Designing a minibinder against an Undibacterium DUF1842 protein

The target is a DUF1842 domain-containing protein from Undibacterium, possibly a single domain of it. Its site combines strands and loops, with hydrophobic side chains lying among charged ones.

Target sequence: MGAAMTRQAPASFQASYLLESSSEFGSSLKLELCVDTMLKRIRGICHVQRGPVQFDLELDGGYSELARQCGRDGEGGEQALQVNLVGNPRTIPLRDSALLLKMRLTPDWKAGRADYHLFSRKIDDALVRQDDKWLGR

Starting binder, 64 residues: MSINEQKIDYLKKRMKDGDTALLNALDEMEKQGKSDEEVMEHYRGHQAVQRALAKRIHELEALL

Here is the predicted structure of the unmutated complex.
């Protein structure tokens, strides 16, 4: 079993996500990430979309594997991924990050929830969906 | 902290405050039903200000 490379945590891989706020007038974020599984570091680009306006933030951060268990009889060996990213404009890296993003993803990197601060604006409980149009068929 | 470093810090704060003001303005323009063209004109003005601030910061950093 195990035809997929992701089960063996390849040395690095790319992942794309769409974050949608439940507030309906928040911005959407589109993440294009490069994940280094050996160092547990992540770099990438965040595309912020607000109506006709789009601007980009350069992302840097990492992740950790959480033992997300309910303390049950071992059925709970299920883990979550805690992803922490900071984002800044490419032109001048700000001392205070423009984006502070925390995502909790399922262990297969496909889905989850996120909280983030974009400048002074806080967004809670955004839905995270994998966006595979770059790799889709 | 040198005078130039203090100016750099101030200019960086102005850029962050400007980006925050942009997000608030985009929200307000959406509520008012502004056209895409009106939104983009505002955004271009914002970008011009941010570029000028960034240029000034770069010039000051060259003096450190």

The target's strands contribute R50, V53, F55, L118 and R121, and its loops contribute F25, P52, T91 to S97, F119 and S120. The binder meets this surface with two helices. Each design below is built from, and compared with, the best so far, called the working design. All structures and outcomes come from computation, with none measured by experiment.

1. Problem: What happens when K16Y in helix 1 is combined with H58Y in helix 2? Solution: The modelled interface improves, and this becomes the working design. Binder K16 forms a salt bridge with target D96. Tyrosine gives that up but stays against D96, adding contact with target F119 and a hydrogen bond to its backbone. Binder H58 has no steady partner, whereas Y58 hydrogen-bonds to the backbone of target T91. A broad ring with a hydroxyl plausibly suits these loops, though neither substitution can be credited alone.

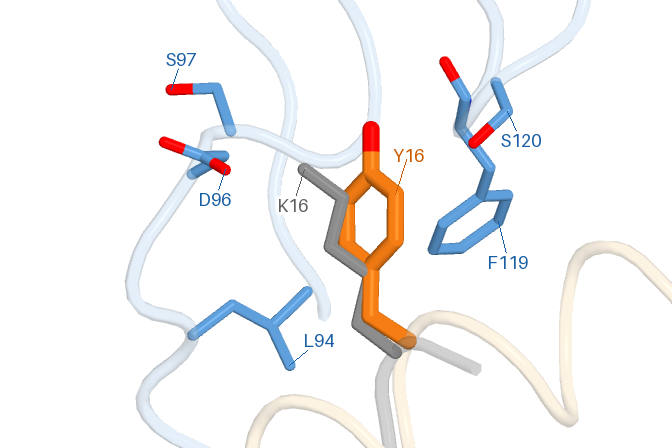
K16Y near target D96, F119 and S120, with the old side chain gray, the new one orange and target residues blue. Throughout, dashed lines are the polar contacts of just the one model drawn; a bond that most other predictions lack is treated as absent in the text.

2. Problem: How does Y43T, in helix 2, fare? Solution: It scores below the working design and is dropped. Both tyrosine and threonine rest against target V53, so the contacts alone do not explain the decline. The short, branched threonine may cover the strand less fully, and it is generally less favorable in a helix.

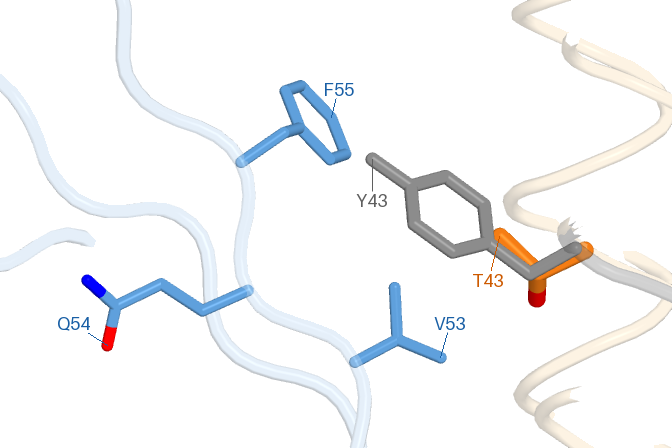
Y43T beside target V53, Q54 and F55.

3. Problem: What follows from L23V in helix 1 together with D36V in helix 2? Solution: Predicted binding is greatly reduced, and neither is kept. In the working design, L23 sits among target F55, L118, F119 and R121, while binder D36 lies against target P52. With the two valines, the binder cannot be placed reliably on the target. Shortening a leucine in a largely hydrophobic cluster is a plausible cause, but D36V may contribute.

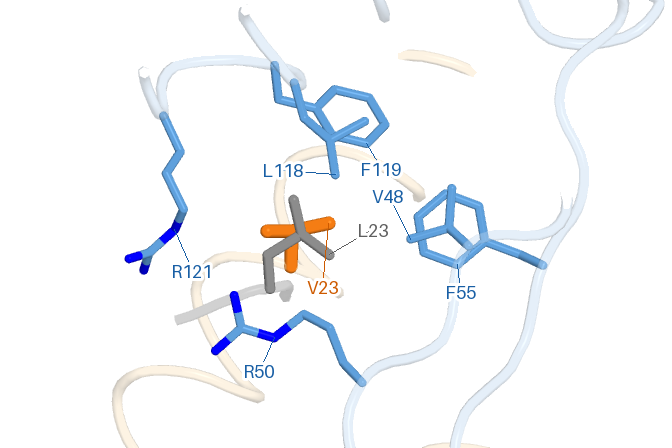
L23V among target F55, L118, F119 and R121.

4. Problem: What do N24S and D27E, both in helix 1, do? Solution: The modelled interface deteriorates, so the working design stands. Binder D27 forms salt bridges with target R50 and R121, but the longer E27 only grazes them and target F25. S24 turns a faint contact with target R121 into a hydrogen bond. Elsewhere, contacts with target I92 and L94 appear, while binder T20 loses its hydrogen bond to the backbone of target S120. The lost polar interactions may outweigh the gains. Keeping a charge does not guarantee keeping its salt bridges.

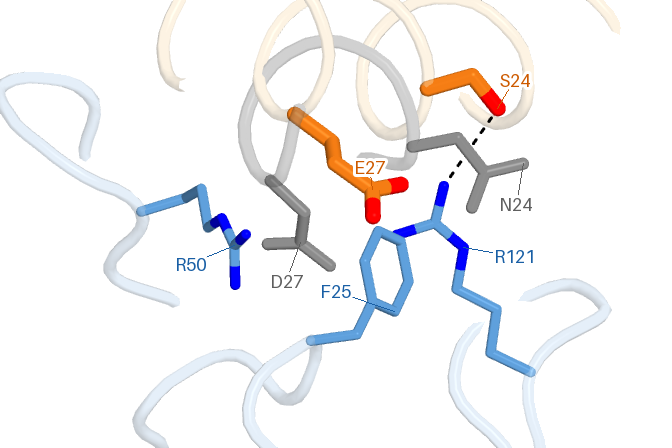
D27E and N24S with target F25, R50 and R121.

5. Problem: How does helix 2 respond to A54V and E61R? Solution: Predicted binding is improved, and both are carried forward. Binder A54 just reaches target I92, and valine also brushes target T91. R61 makes a light contact with target I92 where glutamate has no steady one. The clearer gains are in helix 1: K12 meets target I92 and hydrogen-bonds to the backbone of target P93, and binder M15 meets target L94. The pair may act indirectly, by settling this loop against the binder.

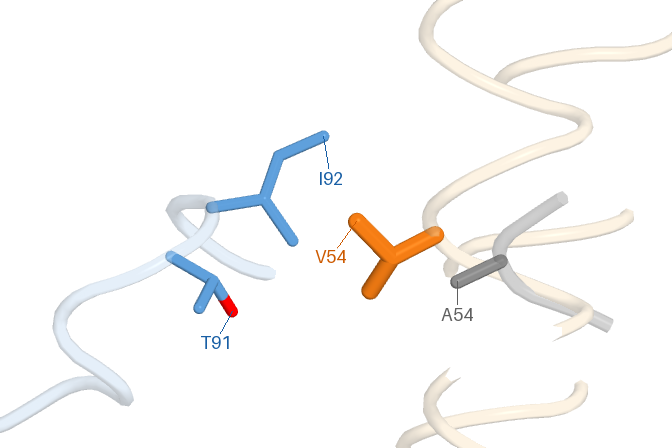
A54V next to target T91 and I92.

6. Problem: What is the effect of Y43N in helix 2? Solution: The substitution is predicted to be harmful and is set aside. Asparagine keeps tyrosine's contact with target V53, so no lost partner accounts for the result. A small polar amide may simply be a poorer match for a hydrophobic valine.

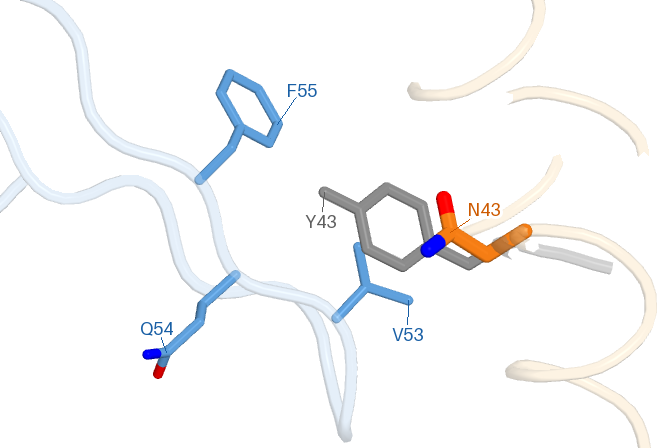
Y43N beside target V53, Q54 and F55.

7. Problem: Where do K12R and E30S, in helix 1, leave the design? Solution: It scores below the working design, and both are discarded. Binder K12 touches target I92 and hydrogen-bonds to the backbone of P93, whereas arginine only skims target L94 and R95. Binder M15 also loses target L94. Farther along the helix, S30 gives up the contact E30 makes with target F25. Arginine's bulkier tip may fit the loop less well, but either substitution could be responsible.

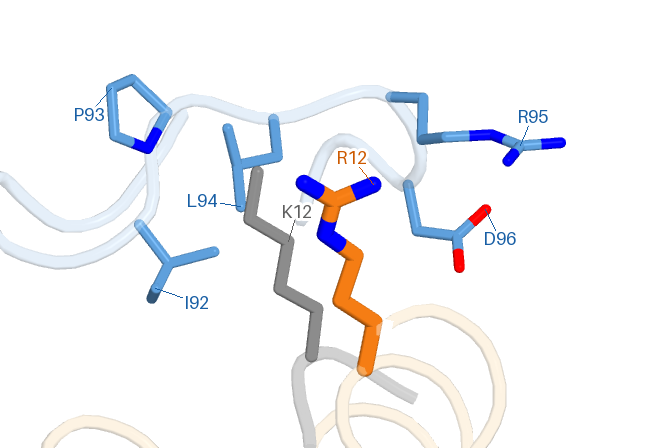
K12R along the target loop from I92 to D96.

8. Problem: What comes of pairing D19E in helix 1 with Y43F in helix 2? Solution: Predicted binding is reduced, and the working design stays. Each position keeps its partner, target F119 for binder residue 19 and target V53 for residue 43. The losses lie elsewhere: binder K12 releases target I92 and P93, and binder Y16 loses its hydrogen bond to the backbone of target S120. The longer glutamate might crowd its neighbors, or the missing hydroxyl might matter; this design cannot separate the two.

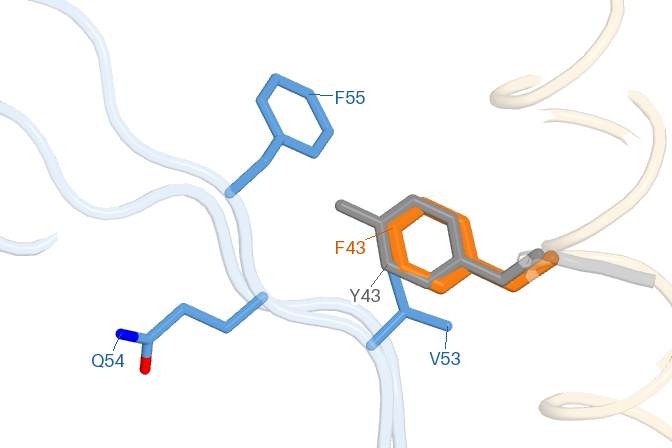
Y43F beside target V53, Q54 and F55.

9. Problem: What does D19G do in helix 1? Solution: It is predicted to be helpful and joins the working design. Aspartate lies against target F119, which glycine hardly reaches. Binder Y16 gains contact with target S120 and binder V54 settles against target T91, although binder L23 loses target F55. Glycine usually costs some helix stability, but removing a charged side chain beside the target's phenyl ring may let neighboring residues fit more closely.

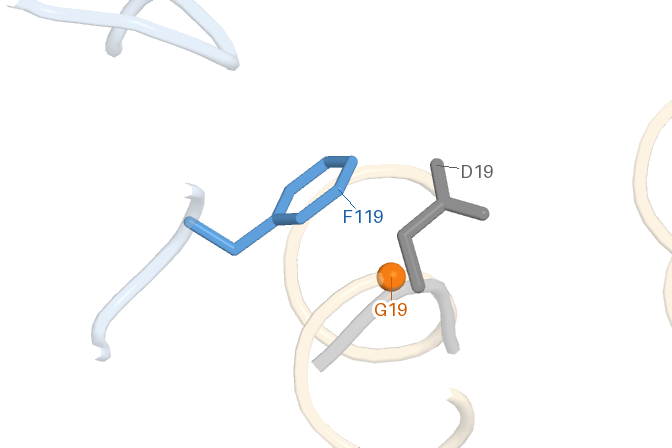
D19G opposite target F119.

10. Problem: How do Y16H in helix 1 and Y43N in helix 2 perform together? Solution: Predicted binding is essentially unchanged, and both tyrosines stay. Histidine retains contact with target L94, D96 and F119. It loses target S120 and exchanges tyrosine's backbone hydrogen bonds for one to the backbone of target S97. Binder N43 still meets target V53. Since Y43N alone is unfavorable in design 6, histidine may compensate or G19 may have changed the setting; the contacts do not settle this.

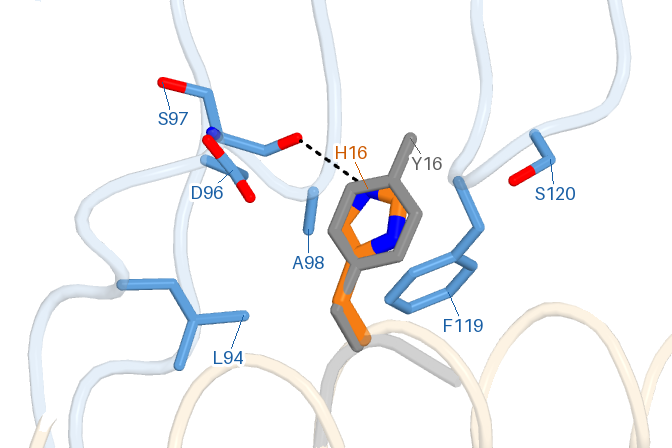
Y16H near target L94, D96, S97 and F119.

11. Problem: What results from D27W in helix 1 with M40F in helix 2? Solution: The design scores about level with the working design and is not adopted. Tryptophan forfeits the salt bridges to target R50 and R121, but keeps target F25 and adds target E24, which also forms a salt bridge with binder K31. At position 40, phenylalanine holds target P52 and loses V53. The new interactions may offset the old, suggesting that the D27 salt bridges are replaceable.

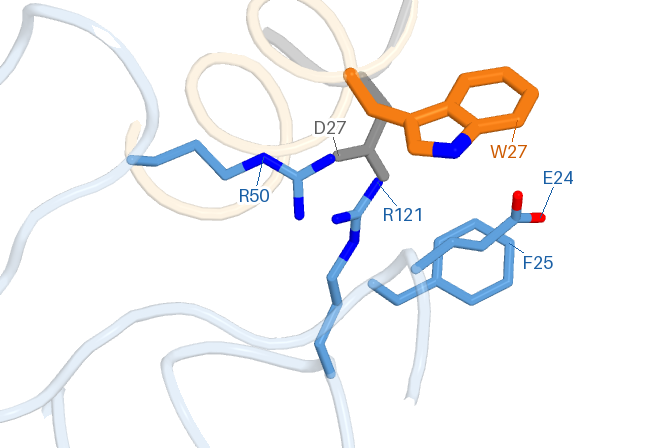
D27W with target E24, F25, R50 and R121.

12. Problem: How do T20S and K31R in helix 1 affect the interface? Solution: They are predicted to be harmless, but bring no gain and are left out. Serine preserves threonine's hydrogen bonds to target S120, including the one to its backbone, while losing some close packing. This suggests that the shared hydroxyl matters more than threonine's methyl group. Neither lysine nor arginine at binder position 31 has a steady target partner here.

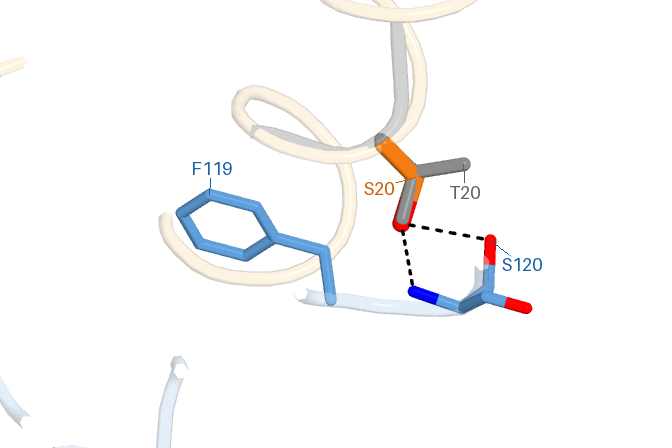
T20S next to target F119 and S120.

13. Problem: What happens with D36L and Y43L, both in helix 2? Solution: The modelled interface deteriorates sharply, and the pair is rejected. The leucines keep the original partners, target P52 and V53 respectively. However, binder L23 loses target F119, and binder M40 loses target V53. The substitutions may shift how both helices sit, though these losses only partly explain so large a decline. Neither leucine is tested alone.

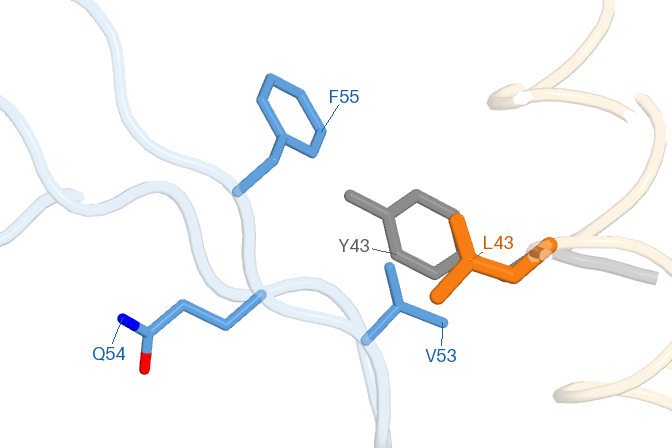
Y43L beside target V53, Q54 and F55.

14. Problem: How does helix 1 take Y16D and L23F? Solution: Predicted binding is reduced, so Y16 and L23 remain. Aspartate loses tyrosine's contacts with target L94, F119 and S120. It hydrogen-bonds to the backbone of target D96, but brings two negative charges close together. Binder F23 adds contacts with target R50 and F55 while losing a backbone hydrogen bond to target R121. Hydrogen bonds from binder K12, T20 and N24 also disappear. Charge repulsion and the missing ring at position 16 are a likely explanation, although F23 may share the blame.

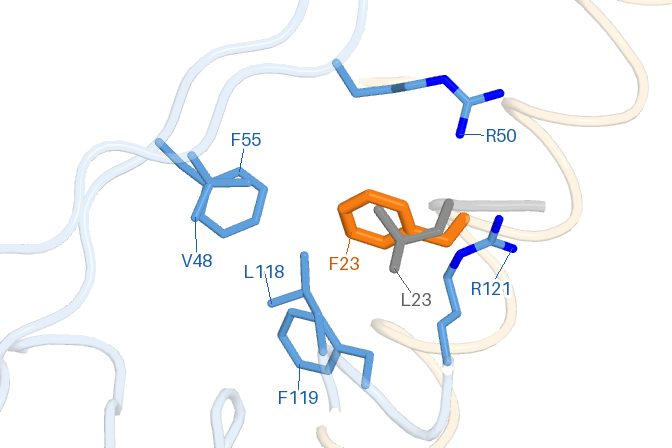
L23F among target R50, F55, L118, F119 and R121.

15. Problem: What is the effect of I57V in helix 2? Solution: The modelled interface is about as good as before, and I57 is retained. Isoleucine only brushes target I92, while the smaller valine sits more firmly against it. Binder Y58 loses its own contact with that residue, and binder K12 gains target L94. Contact seems to be redistributed around the loop without a net benefit.

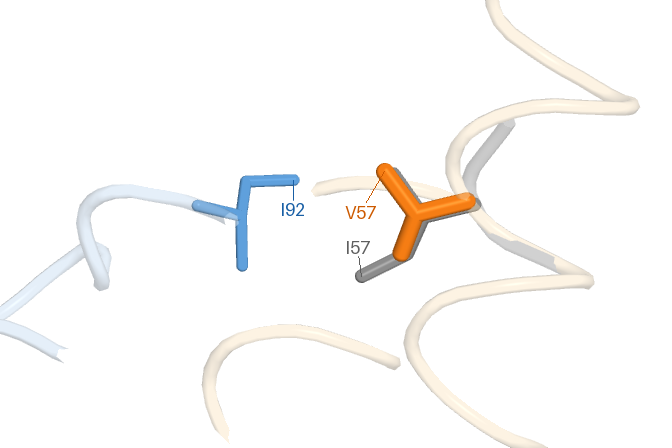
I57V opposite target I92.

16. Problem: What do L22M in helix 1 and R61Q in helix 2 bring? Solution: Predicted binding is roughly unchanged, and neither is taken up. Methionine rests against target F55 as leucine does, consistent with either hydrophobic chain suiting the ring. Glutamine, like arginine, only grazes target I92, so a positive charge at binder position 61 seems unnecessary. Binder N24 loses its hydrogen bond to target R121 with no evident overall cost.

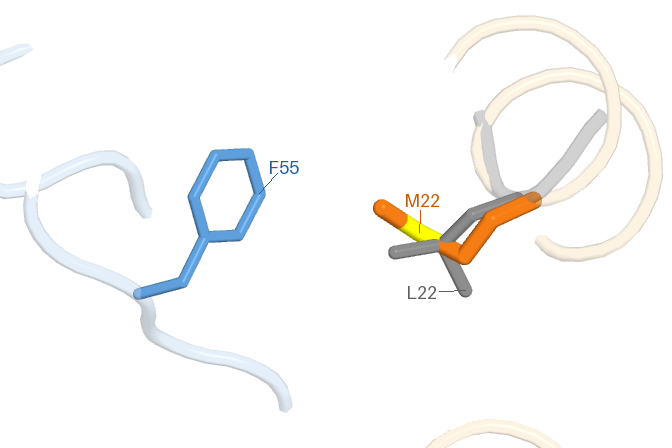
L22M next to target F55.

17. Problem: How do D9Q and E30L, in helix 1, compare with the residues they replace? Solution: The pair is predicted to be harmless, and the working design stays as it is. Binder position 9 has only a glancing contact with target R95 either way. Binder E30 forms a salt bridge with target R50, whereas leucine lies against target R50 and G51. Arginine has a hydrocarbon stem as well as a charged tip, so nonpolar contact may stand in for the charge pair.

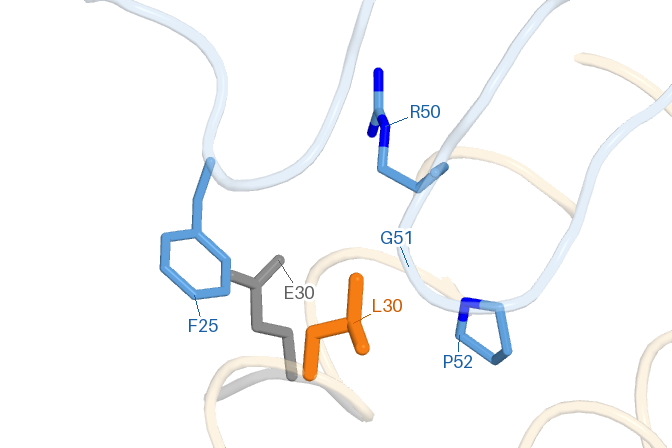
E30L near target F25, R50, G51 and P52.

The best design overall is design 9, carrying K16Y, D19G, A54V, H58Y and E61R. It scores far above the starting binder, and its interface is predicted with confidence.

Final sequence: MSINEQKIDYLKKRMYDGGTALLNALDEMEKQGKSDEEVMEHYRGHQAVQRALVKRIYELRALL

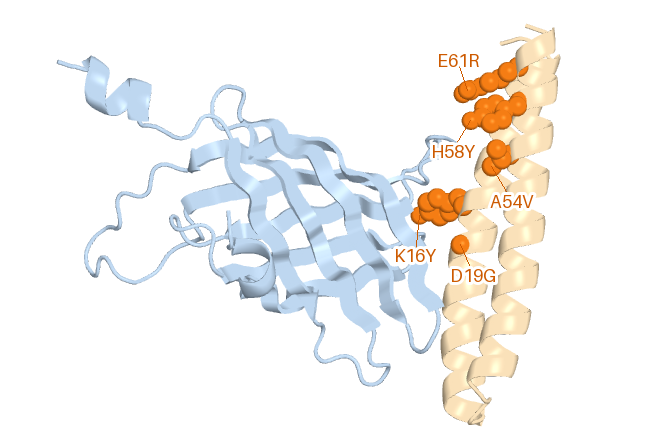
The whole final complex, with the target pale blue, the binder pale orange and side chains that differ from the start as orange spheres.

The predictions favor a helix 1 that combines hydrophobic contact with hydrogen bonds to the target's loop backbones. Binder position 16 suits a ring that can hydrogen-bond, reaching target L94, D96 and F119. Nearby, the favored choices are lysine at 12 for target I92 and P93, glycine at 19, and a small hydroxyl side chain at 20 for target S120. Binder M15, L22, L23 and L26 supply hydrophobic contact, with L23 against target L118 and F119. Binder D27 pairs with target R50 and R121, and E30 with target R50, although nonpolar replacements that make contacts of their own appear tolerable.

On helix 2, the predictions favor keeping D36, V39, M40 and Y43 around target P52 and V53, with V54 and Y58 at the target's T91 and I92 loop. Binder positions 9, 31, 57 and 61 accept the alternatives tried on design 9.

The predictions argue most directly against small polar replacements for binder Y43. With less certainty, because these come in pairs, they also disfavor valine at 23, an acid at 16 facing target D96, hydrophobic replacements for binder D36, and longer versions of the same charge at 12, 19 and 27.